Recognition of a helical surface on KhpB by a designed minibinder

A patch of nonpolar side chains bordered by polar ones poses a double problem: a partner must shield the patch from water without leaving the surrounding charges and amides unsatisfied. The RNA-binding protein KhpB from Amygdalobacter presents such a site, built mostly from helices. Its partner here is a 72-residue minibinder that approaches with two helices of its own.

The target sequence, which may be one domain of the protein: MRSIEVKAKTIDEAVSQGLAQLGLTKDAVVIKVLQEPEAGSFLGFGRKSAIVQLTELDEATIEQTKADETPVNAKSAAEKFINDILNNMHVVNVLKCEEDEESLHFNISGDDCGILIGRRGETLRALQYLTSLVVHQAGSDKRVILDVGDYFEKRKDALIKLAKQTAKRSLENGNAYELSPMRSLDRRVIHECLTGIKGILTYSEGDEPNRYVVIDLSEDYVPNMPIPEELKDVDENEEV

The starting binder: PPRFDFENATPEEREERRRNVLEALEAFAEFLREFRGDRRAILALFEAFARFLRNGGTPEEFERDMERELRR

Backbone model:
Amino acid sequence: MRSIEVKAKTIDEAVSQGLAQLGLTKDAVVIKVLQEPEAGSFLGFGRKSAIVQLTELDEATIEQTKADETPVNAKSAAEKFINDILNNMHVVNVLKCEEDEESLHFNISGDDCGILIGRRGETLRALQYLTSLVVHQAGSDKRVILDVGDYFEKRKDALIKLAKQTAKRSLENGNAYELSPMRSLDRRVIHECLTGIKGILTYSEGDEPNRYVVIDLSEDYVPNMPIPEELKDVDENEEV
Amino acid sequence: PPRFDFENATPEEREERRRNVLEALEAFAEFLREFRGDRRAILALFEAFARFLRNGGTPEEFERDMERELRR
Repeated sequence: MRSIEVKAKTIDEAVSQGLAQLGLTKDAVVIKVLQEPEAGSFLGFGRKSAIVQLTELDEATIEQTKADETPVNAKSAAEKFINDILNNMHVVNVLKCEEDEESLHFNISGDDCGILIGRRGETLRALQYLTSLVVHQAGSDKRVILDVGDYFEKRKDALIKLAKQTAKRSLENGNAYELSPMRSLDRRVIHECLTGIKGILTYSEGDEPNRYVVIDLSEDYVPNMPIPEELKDVDENEEV
Repeated sequence: PPRFDFENATPEEREERRRNVLEALEAFAEFLREFRGDRRAILALFEAFARFLRNGGTPEEFERDMERELRR
């Protein structure tokens, strides 16, 4: 069967070009990412193109795949579930899955995949939860970890930045500050990143869905104390 | 079974389709977080979601299909 490699600026472009070149739809090929794209310096040094391989499925392979539509394991069940959703929205994507002893790790990448995230990641969390139910129904106890690009890593970094900015402001002004309501996992990020910072105490107040973190002064706070090392480079007035 | 006709869909129809799928997905997850049915009931609801994906319906049509499955 035909197999081609396509080089483009992004994974989405490479897949689209490959499908067009073969005259096939996504369900008639196997897609493998050979090289992830990288932005280089502003002059282009160190830049990498996306390289994908598309391999045409033959009629017998397509027929056997349809006969096996009932997934035989939890990984396949989850992949089918996710792909059915993405295909019905016509989102050009690459779905990667890695499995370890405790978890199935899914990553969805592609230029239009941002629509899967939703407000504060609510859509992505819904997809992860539904996928976890699919995995459980297929007989696996493994945890499902699902992300679009690096969304959850970026969200964690933003929460840490907000927490440290607020803690620095608290030490400088001698005041406690309340953050906006957020989910328990996000509150945990803030509590953990501020643990052990001299002069700072954190706790949660309120009831869900309005529960929030308070960043307050601890017993070892002293007016005009030196700014702790953890907060030294933080610009507490920068918008986040 | 009929499928959403991507080649003949207008940009507005494609955007509405994406919105409907995302709304149904979020509503389905919300419902299942509180749902206490057995494995058979949950599987039937996932089959209703699969039909919704194939048929290109609205979130409200998906909800009615779920209700029918729960009465069986």

All structures and effects on binding come from computation, so they are plausible estimates and not measurements. Each variant is compared with the parent sequence, the best design up to that point.

The first variant is R17N/L43V. In the starting binder, Arg17 on the first helix hydrogen-bonds to target Asn88, and Leu43 on the second rests against target Gln137. The pair is predicted to be neutral and is not kept. Asn17 preserves the hydrogen bond, while Val43 hardly reaches Gln137. An amide apparently can stand in for the arginine, and the leucine contact may be worth little.

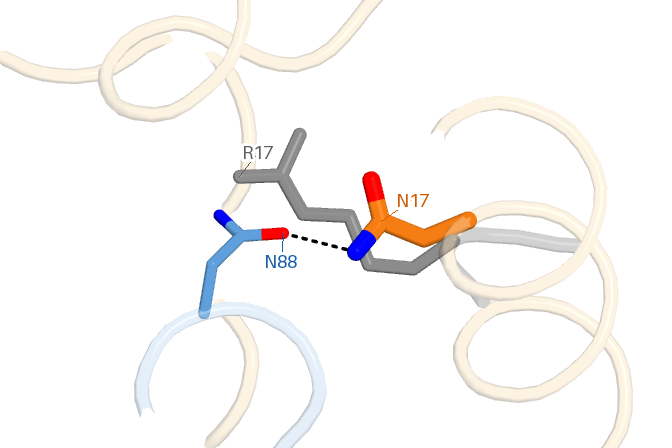
R17N beside target Asn88, with the old side chain in gray, the new one in orange and the target in blue. Here and below, any dashes link polar atoms that lie close in one sampled model; only those that persist from model to model count as bonds in the text.

F28L/L32P alters binder Phe28, which lies against target Leu130, and the loop residue Leu32, which touches target Leu133 and makes a backbone hydrogen bond to Tyr129. Predicted affinity increases, and this variant becomes the parent sequence. Both new residues keep their nonpolar partners, but the hydrogen bond disappears, as does some packing by binder Leu25 and Glu26. The contacts do not explain the gain, although proline may stiffen the loop.

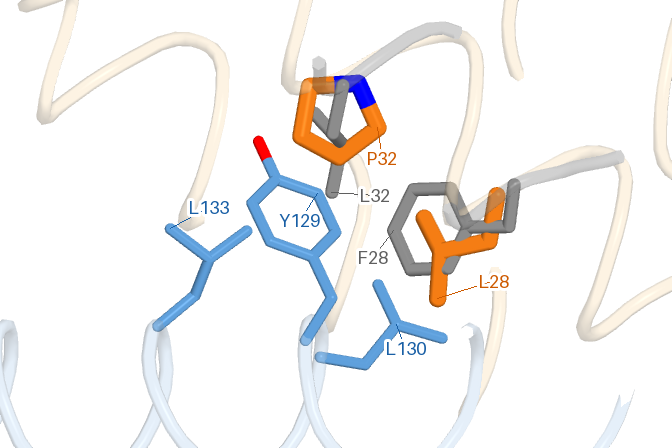
F28L/L32P near target Tyr129, Leu130 and Leu133, with the old binder laid onto the new pose.

In A29R/F46I, the residues replaced are Ala29, which faces target Ala126 and Leu130, and Phe46, which reaches from the second helix to target Phe81, Leu130, Leu133 and Val134. Predicted affinity decreases sharply. No reliable bound arrangement emerges, so the cause can only be inferred: arginine may be too large and polar for the alanine's space, and isoleucine may cover less of the patch than a ring does.

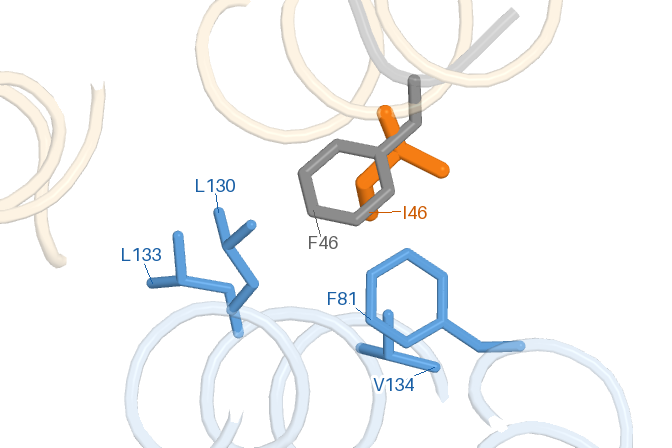
F46I with target Phe81, Leu130, Leu133 and Val134.

R18M/F46V changes the same phenylalanine together with binder Arg18, which hydrogen-bonds to the target backbone at Met89 and His90, touches Met89 and Ile115, and forms a salt bridge with Asp112. The variant is predicted to be strongly deleterious, and its placement is again uncertain. Methionine cannot reproduce arginine's polar contacts. Loss of the Phe46 ring is common to this variant and the previous one, which implicates it without isolating it.

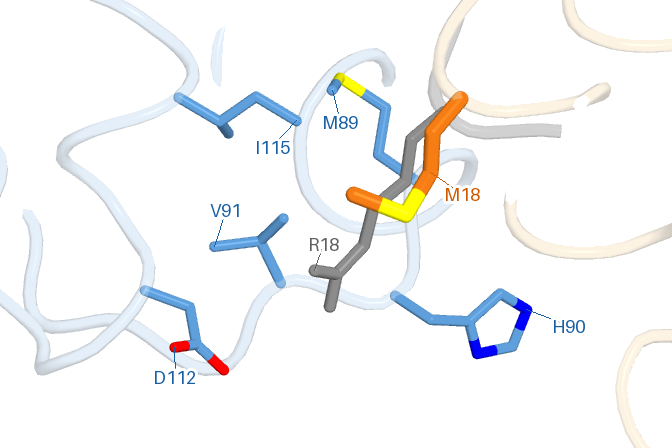
R18M with target Met89, His90, Val91, Asp112 and Ile115.

L28V/R54Y replaces Leu28, in contact with target Leu130, and Arg54, which only grazes target Asn88. Here predicted affinity decreases. Val28 touches target Ala126 and Leu130, and Tyr54 finds no lasting partner. The binder shifts, gaining contacts around target Asn88 and His90 but losing the salt bridge to Asp112, the hydrogen bond to Thr123 and some packing against Leu130. The shorter, β-branched valine may seat the first helix differently.

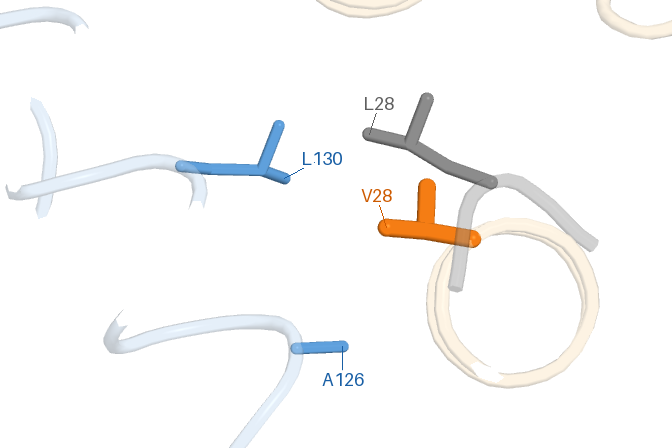
L28V near target Ala126 and Leu130, with the old binder laid onto the new pose.

The variant V21I/L25I/P32L exchanges three nonpolar residues: Val21 against target Met89, Leu25 against target Leu127 and Leu130, and Pro32 against target Leu133. Predicted affinity is essentially unchanged, and the parent sequence stays. Ile21 adds target Asn88, Ile25 adds target Ile85 and Ala126, and Leu32 restores the backbone bond to target Tyr129. These gains may be offset, since the salt bridge to target Asp112 opens and binder Glu26 approaches the like charge of target Glu122.

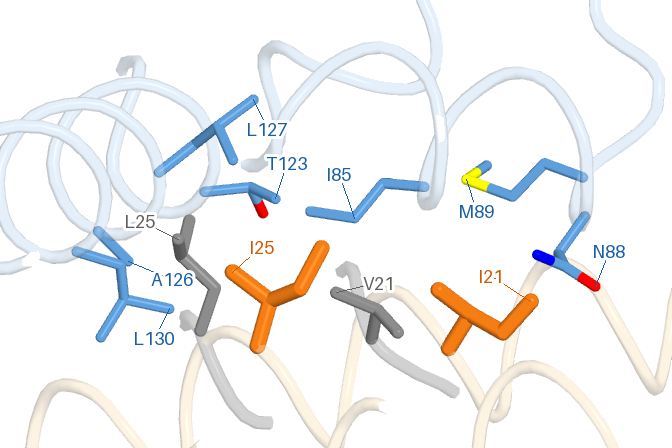
V21I/L25I among target residues including Ile85, Asn88, Met89, Ala126, Leu127 and Leu130.

F6L/L25E/A29L involves Phe6, a loop residue lying on target Met89 and His90, along with Leu25 and Ala29, which between them cover target Ala126, Leu127 and Leu130. The combination is predicted to be deleterious. The binder adopts a different pose, with Glu25 hydrogen-bonded to target Tyr129, Leu29 against target Phe81 and Leu6 disengaged. Burying a carboxylate among leucines is costly, which could drive the rearrangement.

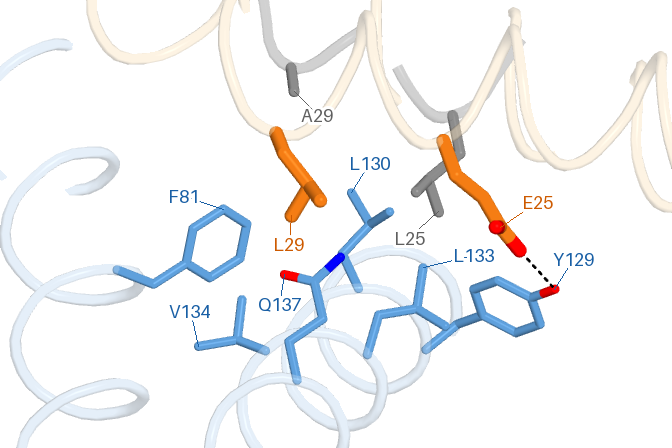
L25E/A29L near target Phe81, Tyr129, Leu130 and Leu133, with the old binder laid onto the new pose.

In L22W/R33L, the outgoing Leu22 sits against target Met89 and Ile115, and the loop residue Arg33 lies along target Tyr129. A large decrease in predicted affinity follows, and the binder cannot be placed with confidence. An indole may be too bulky for the leucine's space, though the loss of the arginine could also contribute.

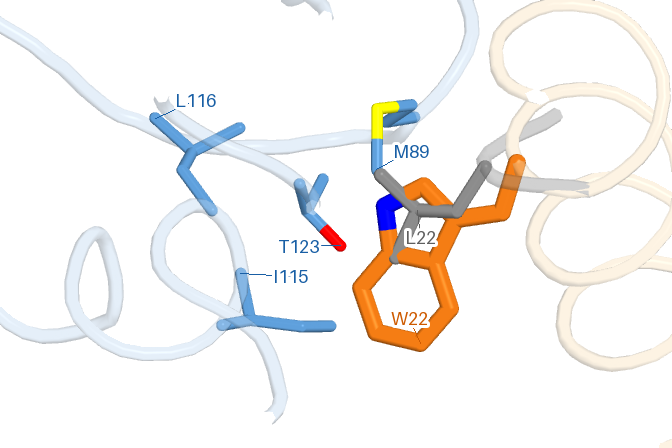
L22W with target Met89, Ile115, Leu116 and Thr123.

E26M/L28P makes two substitutions in the first helix, where Glu26 hydrogen-bonds to target Thr123 and Leu28 meets target Leu130. This pair is predicted to be highly deleterious, with no dependable model of the complex. Proline is the likelier cause. It lacks the amide hydrogen that a helix needs, a defect that matters less in the loop at binder position 32.

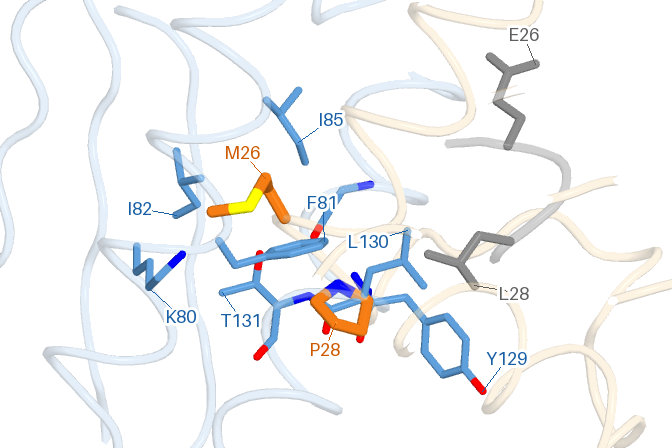
E26M/L28P laid onto the earlier design's pose, near target residues including Phe81, Ile85, Leu127 and Leu130.

F6W/E26I revisits binder Phe6, on target Met89 and His90, and binder Glu26, bonded to target Thr123. The substitutions are predicted to be beneficial, and both pass into the parent sequence. Trp6 keeps the same partners with a larger ring, while Ile26 trades the hydrogen bond for nonpolar contact with the threonine. Removing a negative charge near target Glu122 may also help, but the two contributions cannot be separated.

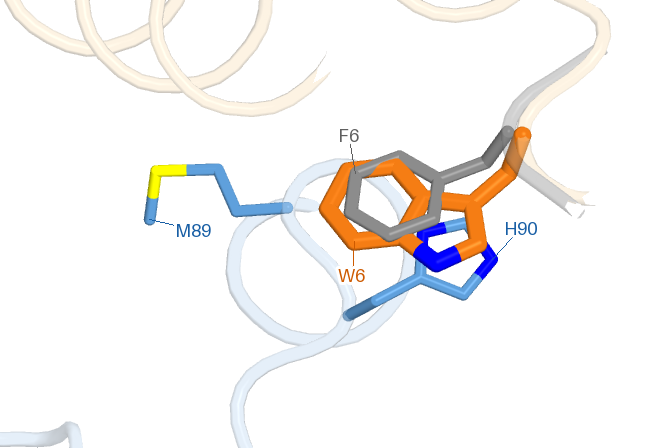
F6W beside target Met89 and His90, with the old binder laid onto the new pose.

On the second helix, R39L/F49I replaces Arg39, which hydrogen-bonds to both backbone and side chain of target Gln137, and Phe49, which covers target Phe81 and Ile85. Predicted affinity decreases steeply. Leu39 scarcely meets the glutamine, Ile49 has no consistent contact, and binder Leu53 leaves target Asp84. The helix seems to lose its hold at two places, either of which could account for the result.

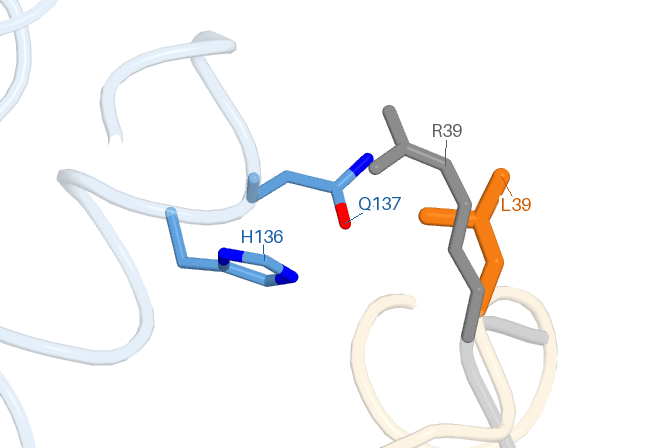
R39L with target His136 and Gln137.

V21I/L25I/L43E repeats two earlier substitutions, at Val21 on target Met89 and Leu25 on target Leu127 and Leu130, and also changes Leu43, now only brushing target Gln137. Predicted affinity increases, and all three are carried forward. Ile21 spans target Asn88 and Met89, Ile25 turns to target Ile85, and binder Leu22 gains target Leu116, although the salt bridge to Asp112 is lost. Glu43 remains peripheral. The isoleucine pair was earlier part of a neutral variant, so the gain may depend on Glu43 or on the different background, which here has Trp6, Ile26 and Pro32.

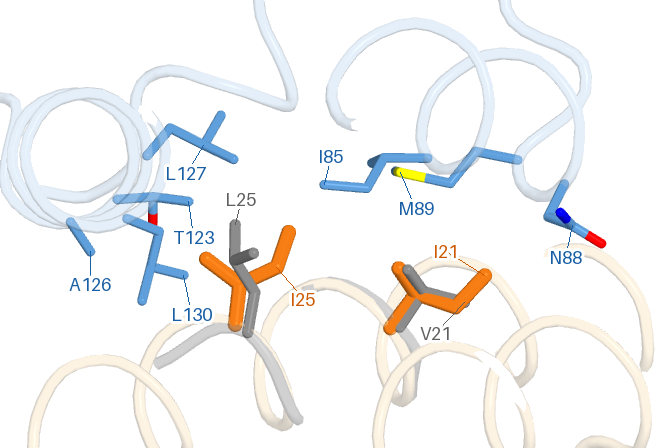
V21I/L25I with target residues including Ile85, Asn88, Met89, Leu127 and Leu130.

L28F/R39G/E43W changes Leu28, on target Leu130, and two residues near target Gln137: the hydrogen-bonded Arg39 and the marginal Glu43. The net effect is predicted to be neutral, and the parent sequence is retained. Phe28 still meets the leucine, while Gly39 and Trp43 only skim the glutamine. Unless the other substitutions compensate, the arginine's hydrogen bonds are dispensable, which points to Phe49 as the more important loss in R39L/F49I.

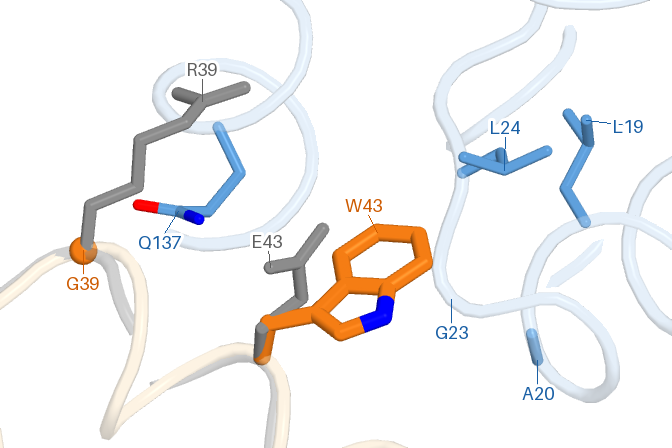
R39G/E43W with target Leu19, Ala20, Gly23, Leu24 and Gln137, the old binder laid onto the new pose.

In W6P/L22Q/I25L, the departing residues are Trp6 on target His90, Leu22 on target Met89, Ile115 and Leu116, and Ile25 on target Ile85. Predicted affinity stays about level, and the variant is not adopted. Pro6 has little contact, but Gln22 hydrogen-bonds to target Thr123 and the backbone of Ile115. Leu25 touches target Ile85 and Leu130, and the salt bridge to Asp112 returns. New polar contacts plausibly repay the lost packing.

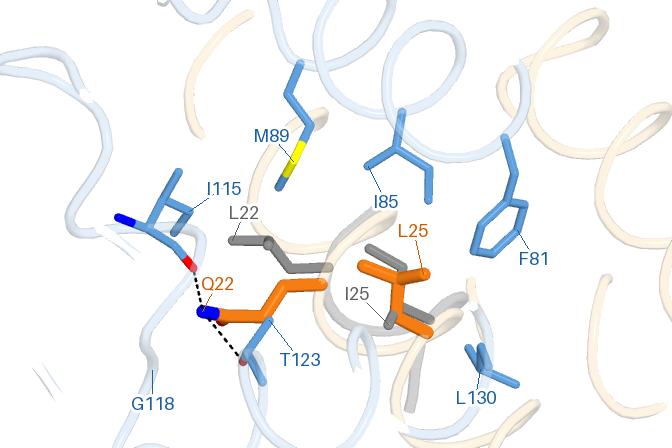
L22Q/I25L with target residues including Ile85, Met89, Ile115, Thr123 and Leu130.

L22V/A29L/R36F alters Leu22 again, along with Ala29, facing target Ala126 and Leu130, and the loop residue Arg36, at the fringe of target Tyr129. The set is predicted to be strongly deleterious. Val22 touches target Ile115 and Thr123 but no longer Met89 or Leu116. Leu29 exchanges target Leu130 for Tyr129, and Phe36 takes over target Leu133 from binder Phe31. Valine may offer neither leucine's reach nor glutamine's hydrogen bonds, and added bulk at position 29 may hinder close approach of the helix.

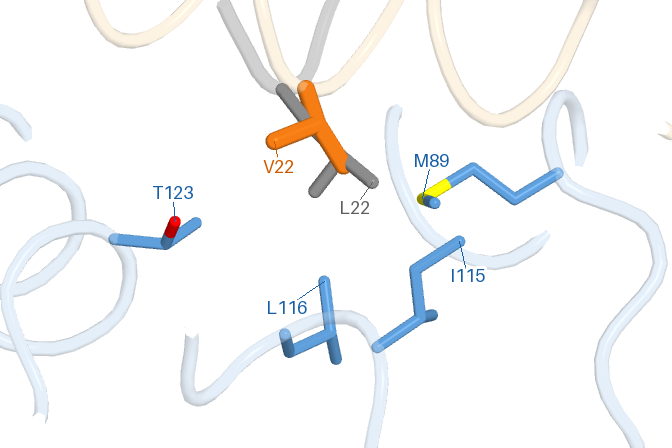
L22V with target Met89, Ile115, Leu116 and Thr123.

I21V/L28I removes a methyl group from Ile21, which touches target Asn88 and Met89, and moves the branch point of Leu28, on target Leu130. Predicted affinity decreases greatly. Val21 loses the asparagine and Ile28 keeps its partner, while binder Leu22, Phe31 and Leu53 each give up a contact. These small changes do not fully explain so large an effect. Since valine at position 28 also accompanied a decrease, β-branching there may disturb the fit.

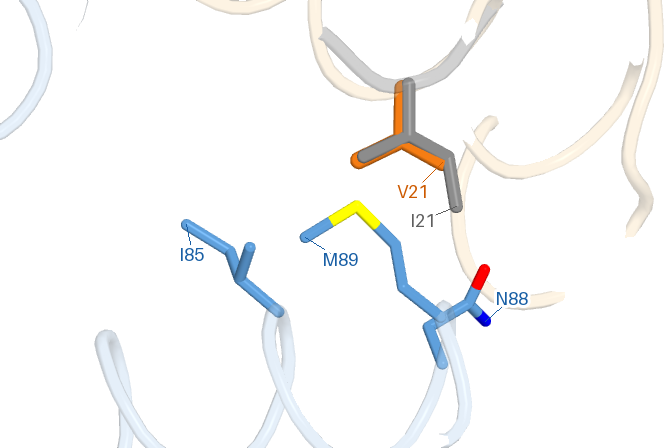
I21V with target Ile85, Asn88 and Met89.

R17E/F49Q replaces Arg17, hydrogen-bonded to target Asn88, and Phe49, on target Phe81 and Ile85. The result is a large decrease in predicted affinity. Glu17 makes no persistent contact, and Gln49 keeps only Phe81. The charge reversal may contribute, but an amide is a poor cover for nonpolar surface, and both variants lacking Phe49 fare badly.

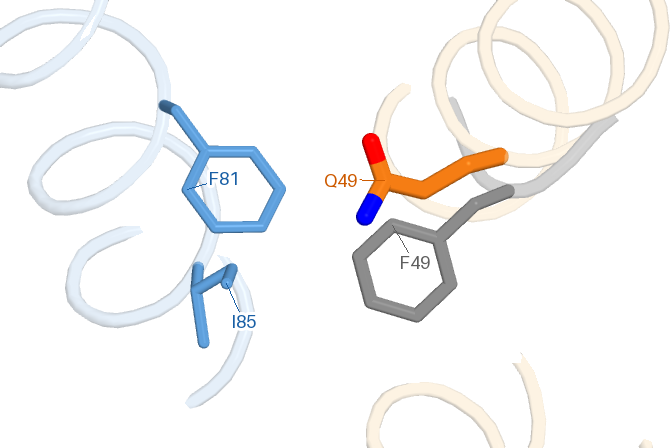
F49Q with target Phe81 and Ile85.

The best design is therefore the parent sequence established by V21I/L25I/L43E. It carries F6W/V21I/L25I/E26I/F28L/L32P/L43E relative to the start, its predicted affinity is far higher, and its interface is modelled with confidence.

The final binder: PPRFDWENATPEEREERRRNILEAIIALAEFPREFRGDRRAIEALFEAFARFLRNGGTPEEFERDMERELRR

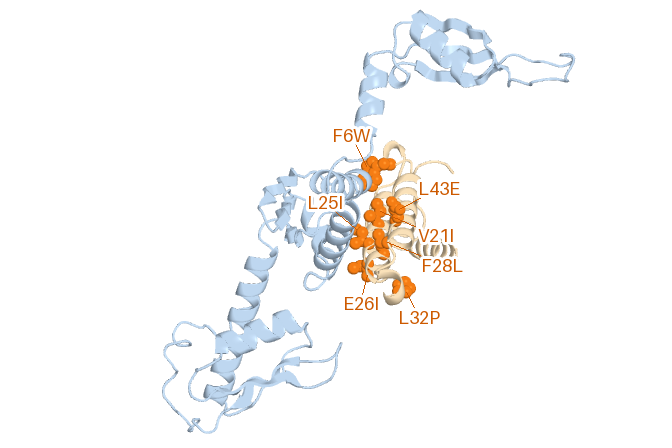
The final complex, with the target in pale blue, the binder in pale orange and the side chains that differ from the start as orange spheres.

The predictions favor a binder that covers the nonpolar center of this site with closely fitted side chains, though every assignment is an inference from substitutions made in groups. On the second helix they favor aromatic rings at positions 46 and 49, over target Phe81, Ile85, Leu130, Leu133 and Val134. On the first they favor isoleucine at 21, isoleucine or leucine at 25, isoleucine at 26 beside target Glu122 and Thr123, leucine or phenylalanine at 28, and a small alanine at 29. Position 22 accepts leucine or a hydrogen-bonding glutamine. At the rim, the best design keeps binder Arg18 bonded to the target backbone at Met89 and His90, while its salt bridge appears optional and binder positions 6, 32, 39 and 43 allow some variety.

The predictions disfavor aliphatic replacements for either central phenylalanine, an amide at 49, charge at 25, bulk at 29, tryptophan or valine at 22, and proline or β-branching at 28. On this surface, modelled affinity seems to depend more on the shape of the nonpolar contact than on any one polar bond at its edge.